The target is a universal stress protein from Pseudomonadota.

Target sequence: MYGNILIANDGSDGAAKALAVALKLAHRLKAKLAMISVEEMPRMPATIDEVVEDRLDEDQRYQKVIAQAQFQAKAAQVKLETHVVAGHAVPCIIDFIERGGFDLLVIGYMGHSALYNRLIGSTTDRLVELAPCHVLVVK

Starting antibody Fv, each chain numbered sequentially: VH: QVQLVQSGAEVKKPGASVKVSCKAFGYTFTNYFIHWVRQAPGQGLEWVGWINPKSGETNYAQKFQGRVTMTRDTSISTAYMELSRLRSDDTAVYYCARYSKRLNALNIWGQGTMVTVSS VL: DIQMTQSPSSVSASVGDRVTIACRASESILLSLNWYQQRPGKAPQLLIYAAARLRSGVPSRFSGSGSGTDFTLTINSLQPEDFATYYCQQTYDEPFTFGGGTKLEIK

All structures and outcomes here are computed predictions, and none has been measured in a lab.

## Variant 1

Per the model, heavy N104P with light R53T probably enhances recognition of the target. Heavy N104 only grazes target T82, whereas proline rests against target H83. Nearby, heavy R102 and L103 gain backbone hydrogen bonds to target V84 and H83, suggesting that the rigid proline steadies CDR-H3. Light T53 gives up arginine's contact with target V85 and its salt bridge to target D95. Both mutations enter the working design.

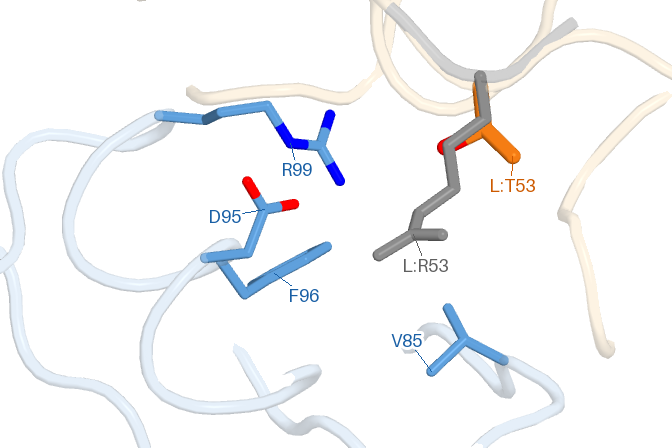
Light R53T beside target V85, D95, F96 and R99, with the old side chain gray, the new one orange and target residues blue. In every panel, a dashed line is a polar contact in that particular model; a bond that most other predictions lack is treated as absent in the text.

## Variant 2

Let's talk about heavy Y32H, heavy K101L and light L30E. They are predicted to hurt binding badly, and the model cannot place the antibody reliably. Heavy Y32 normally hydrogen-bonds to target D57 and E58, while heavy K101 touches target I66. Light L30 lies against target K32 and E81, so a glutamate there might be repelled by E81. The working design stays.

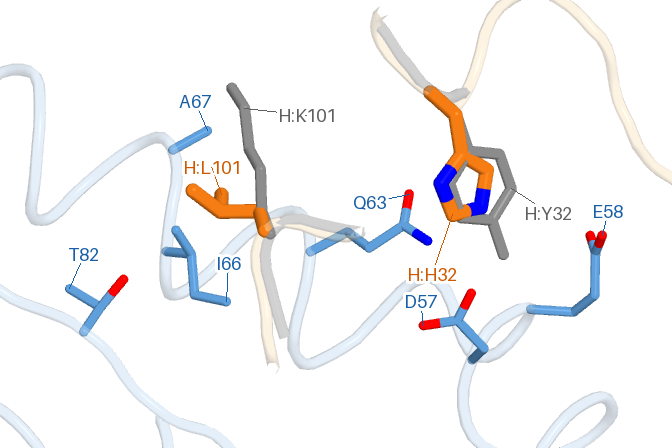
Heavy Y32H and K101L, overlaid on the earlier pose, near target D57, E58, Q63 and I66.

## Variant 3

Light L31K, T53R and Y92E on the binder: predicted binding is far down against the working design. No dependable pose emerges, and the mutations are dropped. Lysine would put positive charge where light L31 meets target F96 and R99, while glutamate would replace a ring lying against target K79 and E81. Either could face a like charge.

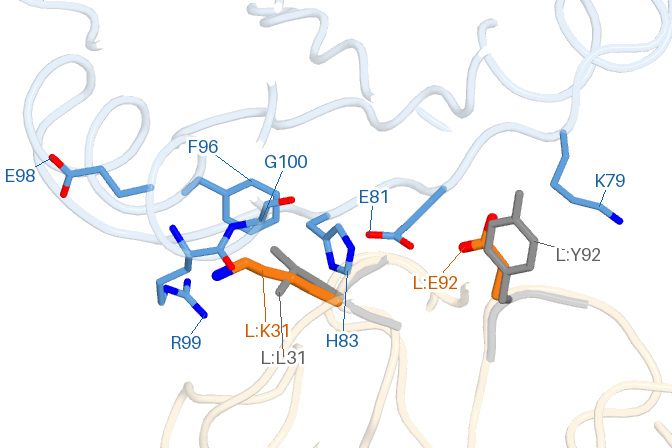
Light L31K and Y92E, overlaid on the earlier pose, near target K79, E81, F96 and R99.

## Variant 4

Against the working design, heavy R98Y, heavy R102E and light S32D are predicted to make a much poorer binder. Both heavy arginines normally form salt bridges with target D57, and light S32 hydrogen-bonds to target E81. Making the antibody more negative opposite these acids plausibly hurts, though the new pose is too uncertain to tell. None is kept.

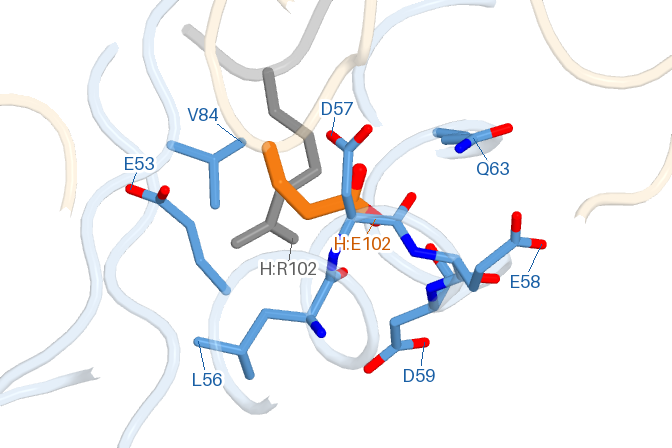
Heavy R102E, overlaid on the earlier pose, near target L56, D57, D59 and V84.

## Variant 5

Should the binder carry light L30H, L31F and S56K, its affinity is expected to fall steeply. The leucines lie against target K32, E81, F96 and G100, where rings may fit poorly. Light S56 hydrogen-bonds to target D49, E50 and E53, an arrangement lysine may be too long to copy. With no trustworthy pose, these remain guesses. The working design is unchanged.

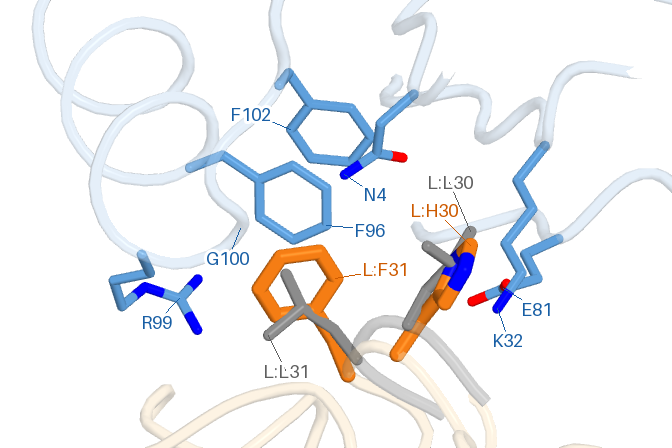
Light L31F and L30H near target K32, E81, F96 and F102.

## Variant 6

Per the model, heavy R102M with light R55A and Y92F probably improves recognition. Heavy M102 loses arginine's salt bridges to target E39 and D57, but keeps the backbone bond to target V84 and adds contacts with target Y62 and Q63. Methionine's flexible chain may suit this partly nonpolar surface. Light F92 trades a hydrogen bond to target K32 for packing, and light position 55 remains marginal. All three are carried forward, with the credit shared.

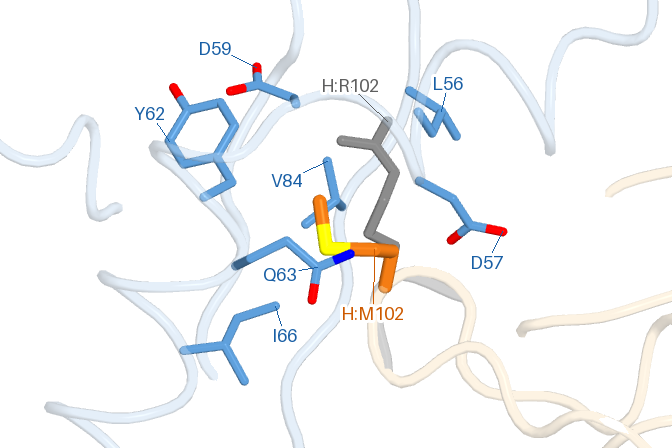
Heavy R102M among target L56, D57, Y62, Q63 and V84.

## Variant 7

Consider heavy M102T, light L30W and light D93E. They greatly weaken modelled binding and leave no credible pose. Threonine may be too short to reach target Y62 and Q63, and tryptophan too bulky for the leucine's place by target N4 and F102. Light E93 keeps the charge that pairs with target K79 but lengthens the side chain. The set is discarded.

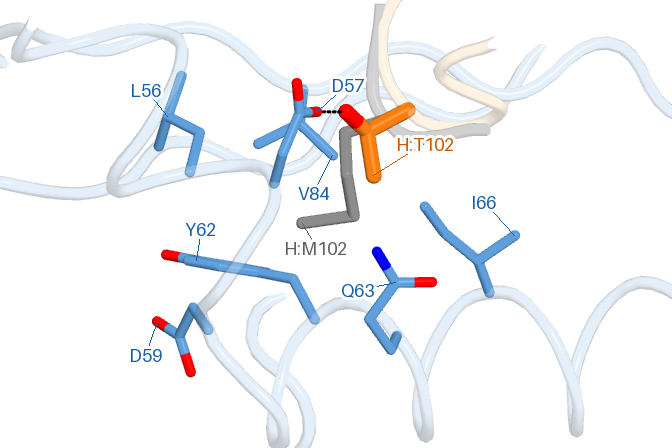
Heavy M102T near target Y62, Q63, I66 and V84.

## Variant 8

With light L31E, A52N and D93E on the binder, computed binding is far below that of the working design, which stands. The antibody's placement is unresolved. Light L31 normally lies on target F96 while its backbone bonds to target E81, so glutamate could both lose nonpolar contact and meet repulsion. The other mutations could disturb contacts with target R99 and K79.

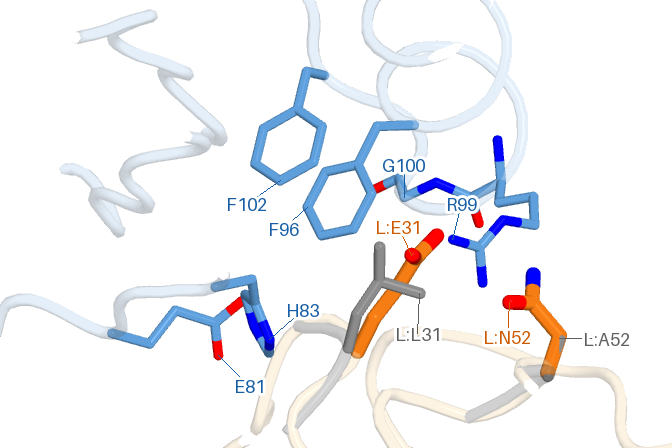
Light L31E and A52N, overlaid on the earlier pose, near target E81, F96 and R99.

## Variant 9

Against the working design, heavy R98K, heavy S100N and light I29F are predicted to make a better binder. Heavy K98 keeps the salt bridge to target D57 but loses the one to target D54, which now hydrogen-bonds to heavy N107. Heavy N100 exchanges serine's hydrogen bond to target D57 for packing and bonds to the backbone of target E53, perhaps through its longer reach. Light position 29 hardly meets the target before or after. All three are adopted.

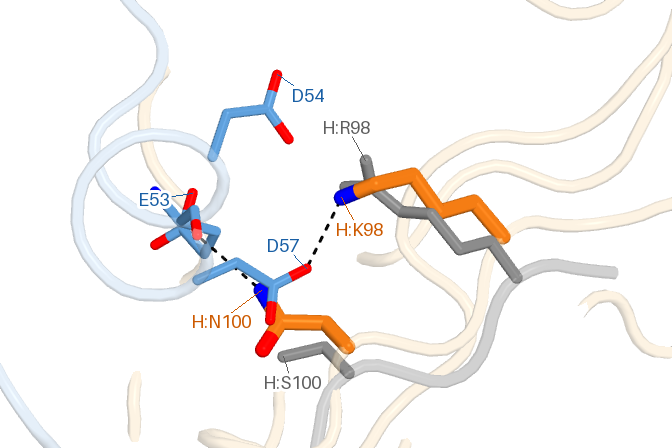
Heavy S100N and R98K beside target E53, D54 and D57.

## Variant 10

Should the binder carry heavy M102E and light S56F, its affinity is expected to hold about steady. Glutamate preserves methionine's contacts with target Y62, Q63, I66 and V84 and adds a hydrogen bond to the Q63 backbone, suggesting that shape matters more here than charge. Light F56 swaps hydrogen bonds to target E53 for nonpolar contact with target V51 and V52. The effects might also cancel. Neither mutation is kept.

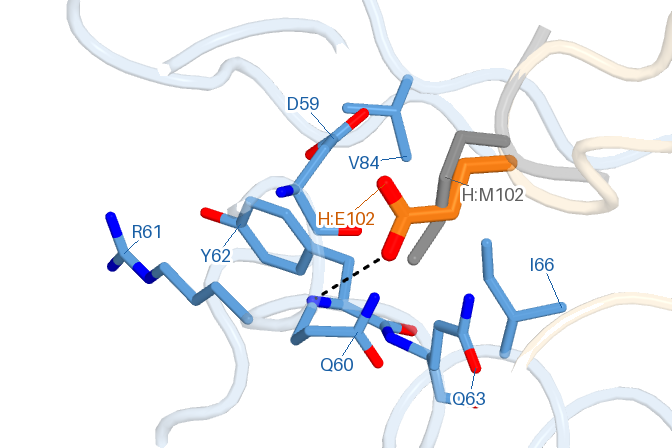
Heavy M102E among target Y62, Q63, I66 and V84.

## Variant 11

Per the model, heavy Y99K with L103S probably impairs recognition. Heavy Y99 only brushes target D57, but heavy L103 leans on target E53 and bonds through its backbone to target H83. Neither replacement holds a lasting contact, and heavy M102 loses its backbone bond to target V84. The original side chains may brace the loop, and both are retained.

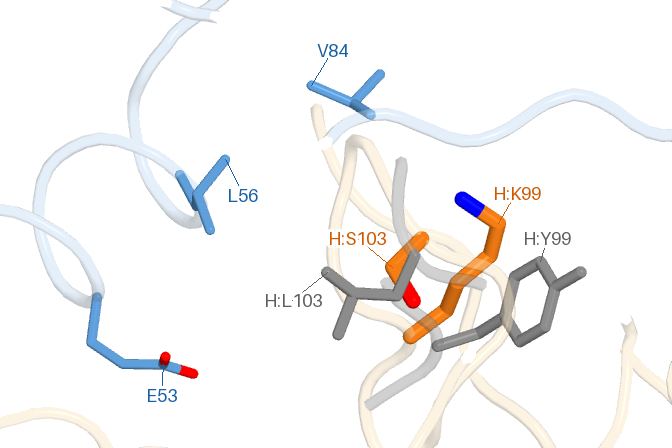
Heavy L103S and Y99K near target E53, L56 and V84.

## Variant 12

Now take heavy M102L, light F29E and light L30H. They are predicted to harm binding severely, with no reliable pose to inspect. Light L30 normally nestles among target N4, A34, E81 and F102, where polar histidine may fit badly. Light E29 could repel target E81, and branched leucine may not follow methionine's path past target Y62. None is adopted.

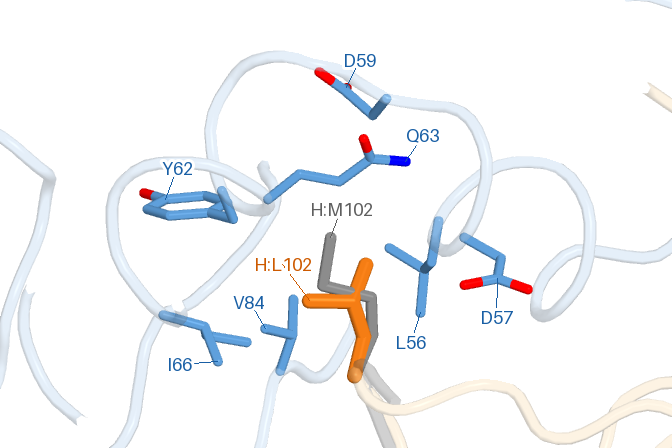
Heavy M102L, overlaid on the earlier pose, near target Y62, Q63, I66 and V84.

## Variant 13

Light L30Y and L31D on the binder: predicted binding is sharply down against the working design. Tyrosine keeps most of leucine's contacts and adds a hydrogen bond to target N4. Aspartate bonds to target H83, but abandons target F96, R99, G100 and F102 and sits near the negative charge of target E81. That makes it the likelier cause, though both are dropped.

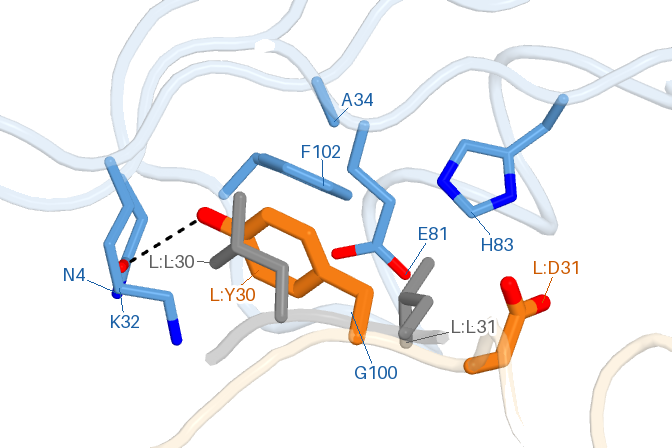
Light L30Y and L31D near target N4, E81, H83 and F102.

## Variant 14

Against the working design, light L31N and A52D are predicted to leave a far poorer binder. Light N31 bonds to target H83 but loses leucine's packing around target F96 and F102. Light D52 turns alanine's contact with target R99 into a salt bridge, yet the pose shifts and heavy M102 loses its backbone bond to target V84. The new polar contacts apparently cannot make up for these losses, and neither mutation is kept.

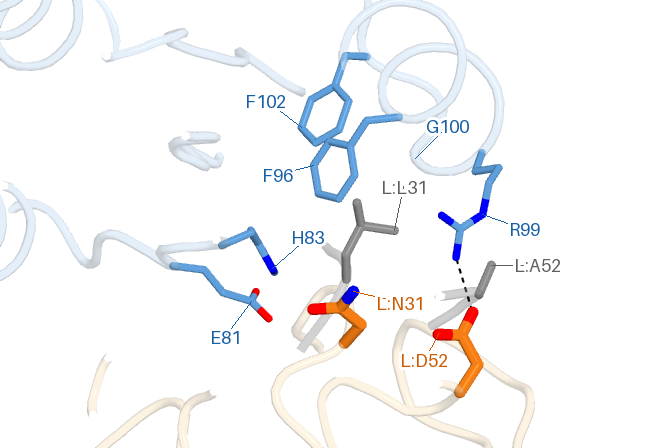
Light L31N and A52D near target H83, F96, R99 and F102.

## The final design

Variant 9 is the best overall, with predicted binding far better than at the start. It carries heavy R98K, S100N, R102M and N104P, and light I29F, R53T, R55A and Y92F.

Final sequence: VH: QVQLVQSGAEVKKPGASVKVSCKAFGYTFTNYFIHWVRQAPGQGLEWVGWINPKSGETNYAQKFQGRVTMTRDTSISTAYMELSRLRSDDTAVYYCAKYNKMLPALNIWGQGTMVTVSS VL: DIQMTQSPSSVSASVGDRVTIACRASESFLLSLNWYQQRPGKAPQLLIYAAATLASGVPSRFSGSGSGTDFTLTINSLQPEDFATYYCQQTFDEPFTFGGGTKLEIK

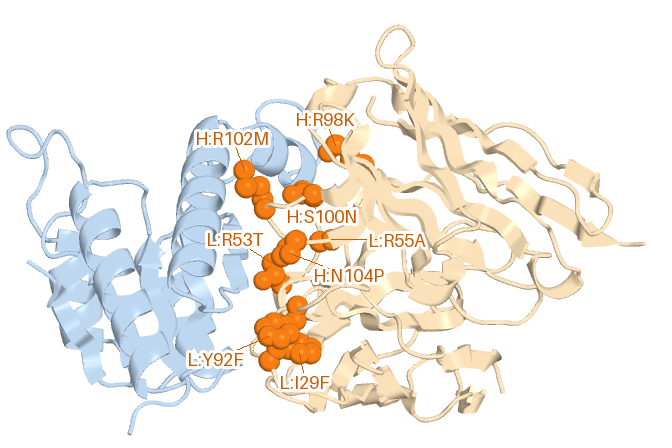
The final complex, with the target pale blue, the binder pale orange and side chains that differ from the start as orange spheres.

Because every variant combines mutations, preferences at single positions are inferences. In the heavy chain, the predictions favor a positive residue at 98 and a hydrogen-bonding one at 100, facing the acidic helix around target E53 and D57. They favor a long, unbranched side chain at 102, leucine at 103 and proline at 104, with the loop's backbone bonded to target H83 and V84.

In the light chain, they favor leucines at 30 and 31 against the patch around target F96 and F102, serine at 32 for target E81, and an aromatic ring at 92 with aspartate at 93 for target K79. They argue against bulky or polar replacements for those leucines, added negative charge near target E81, and trading nonpolar packing there for new polar bonds.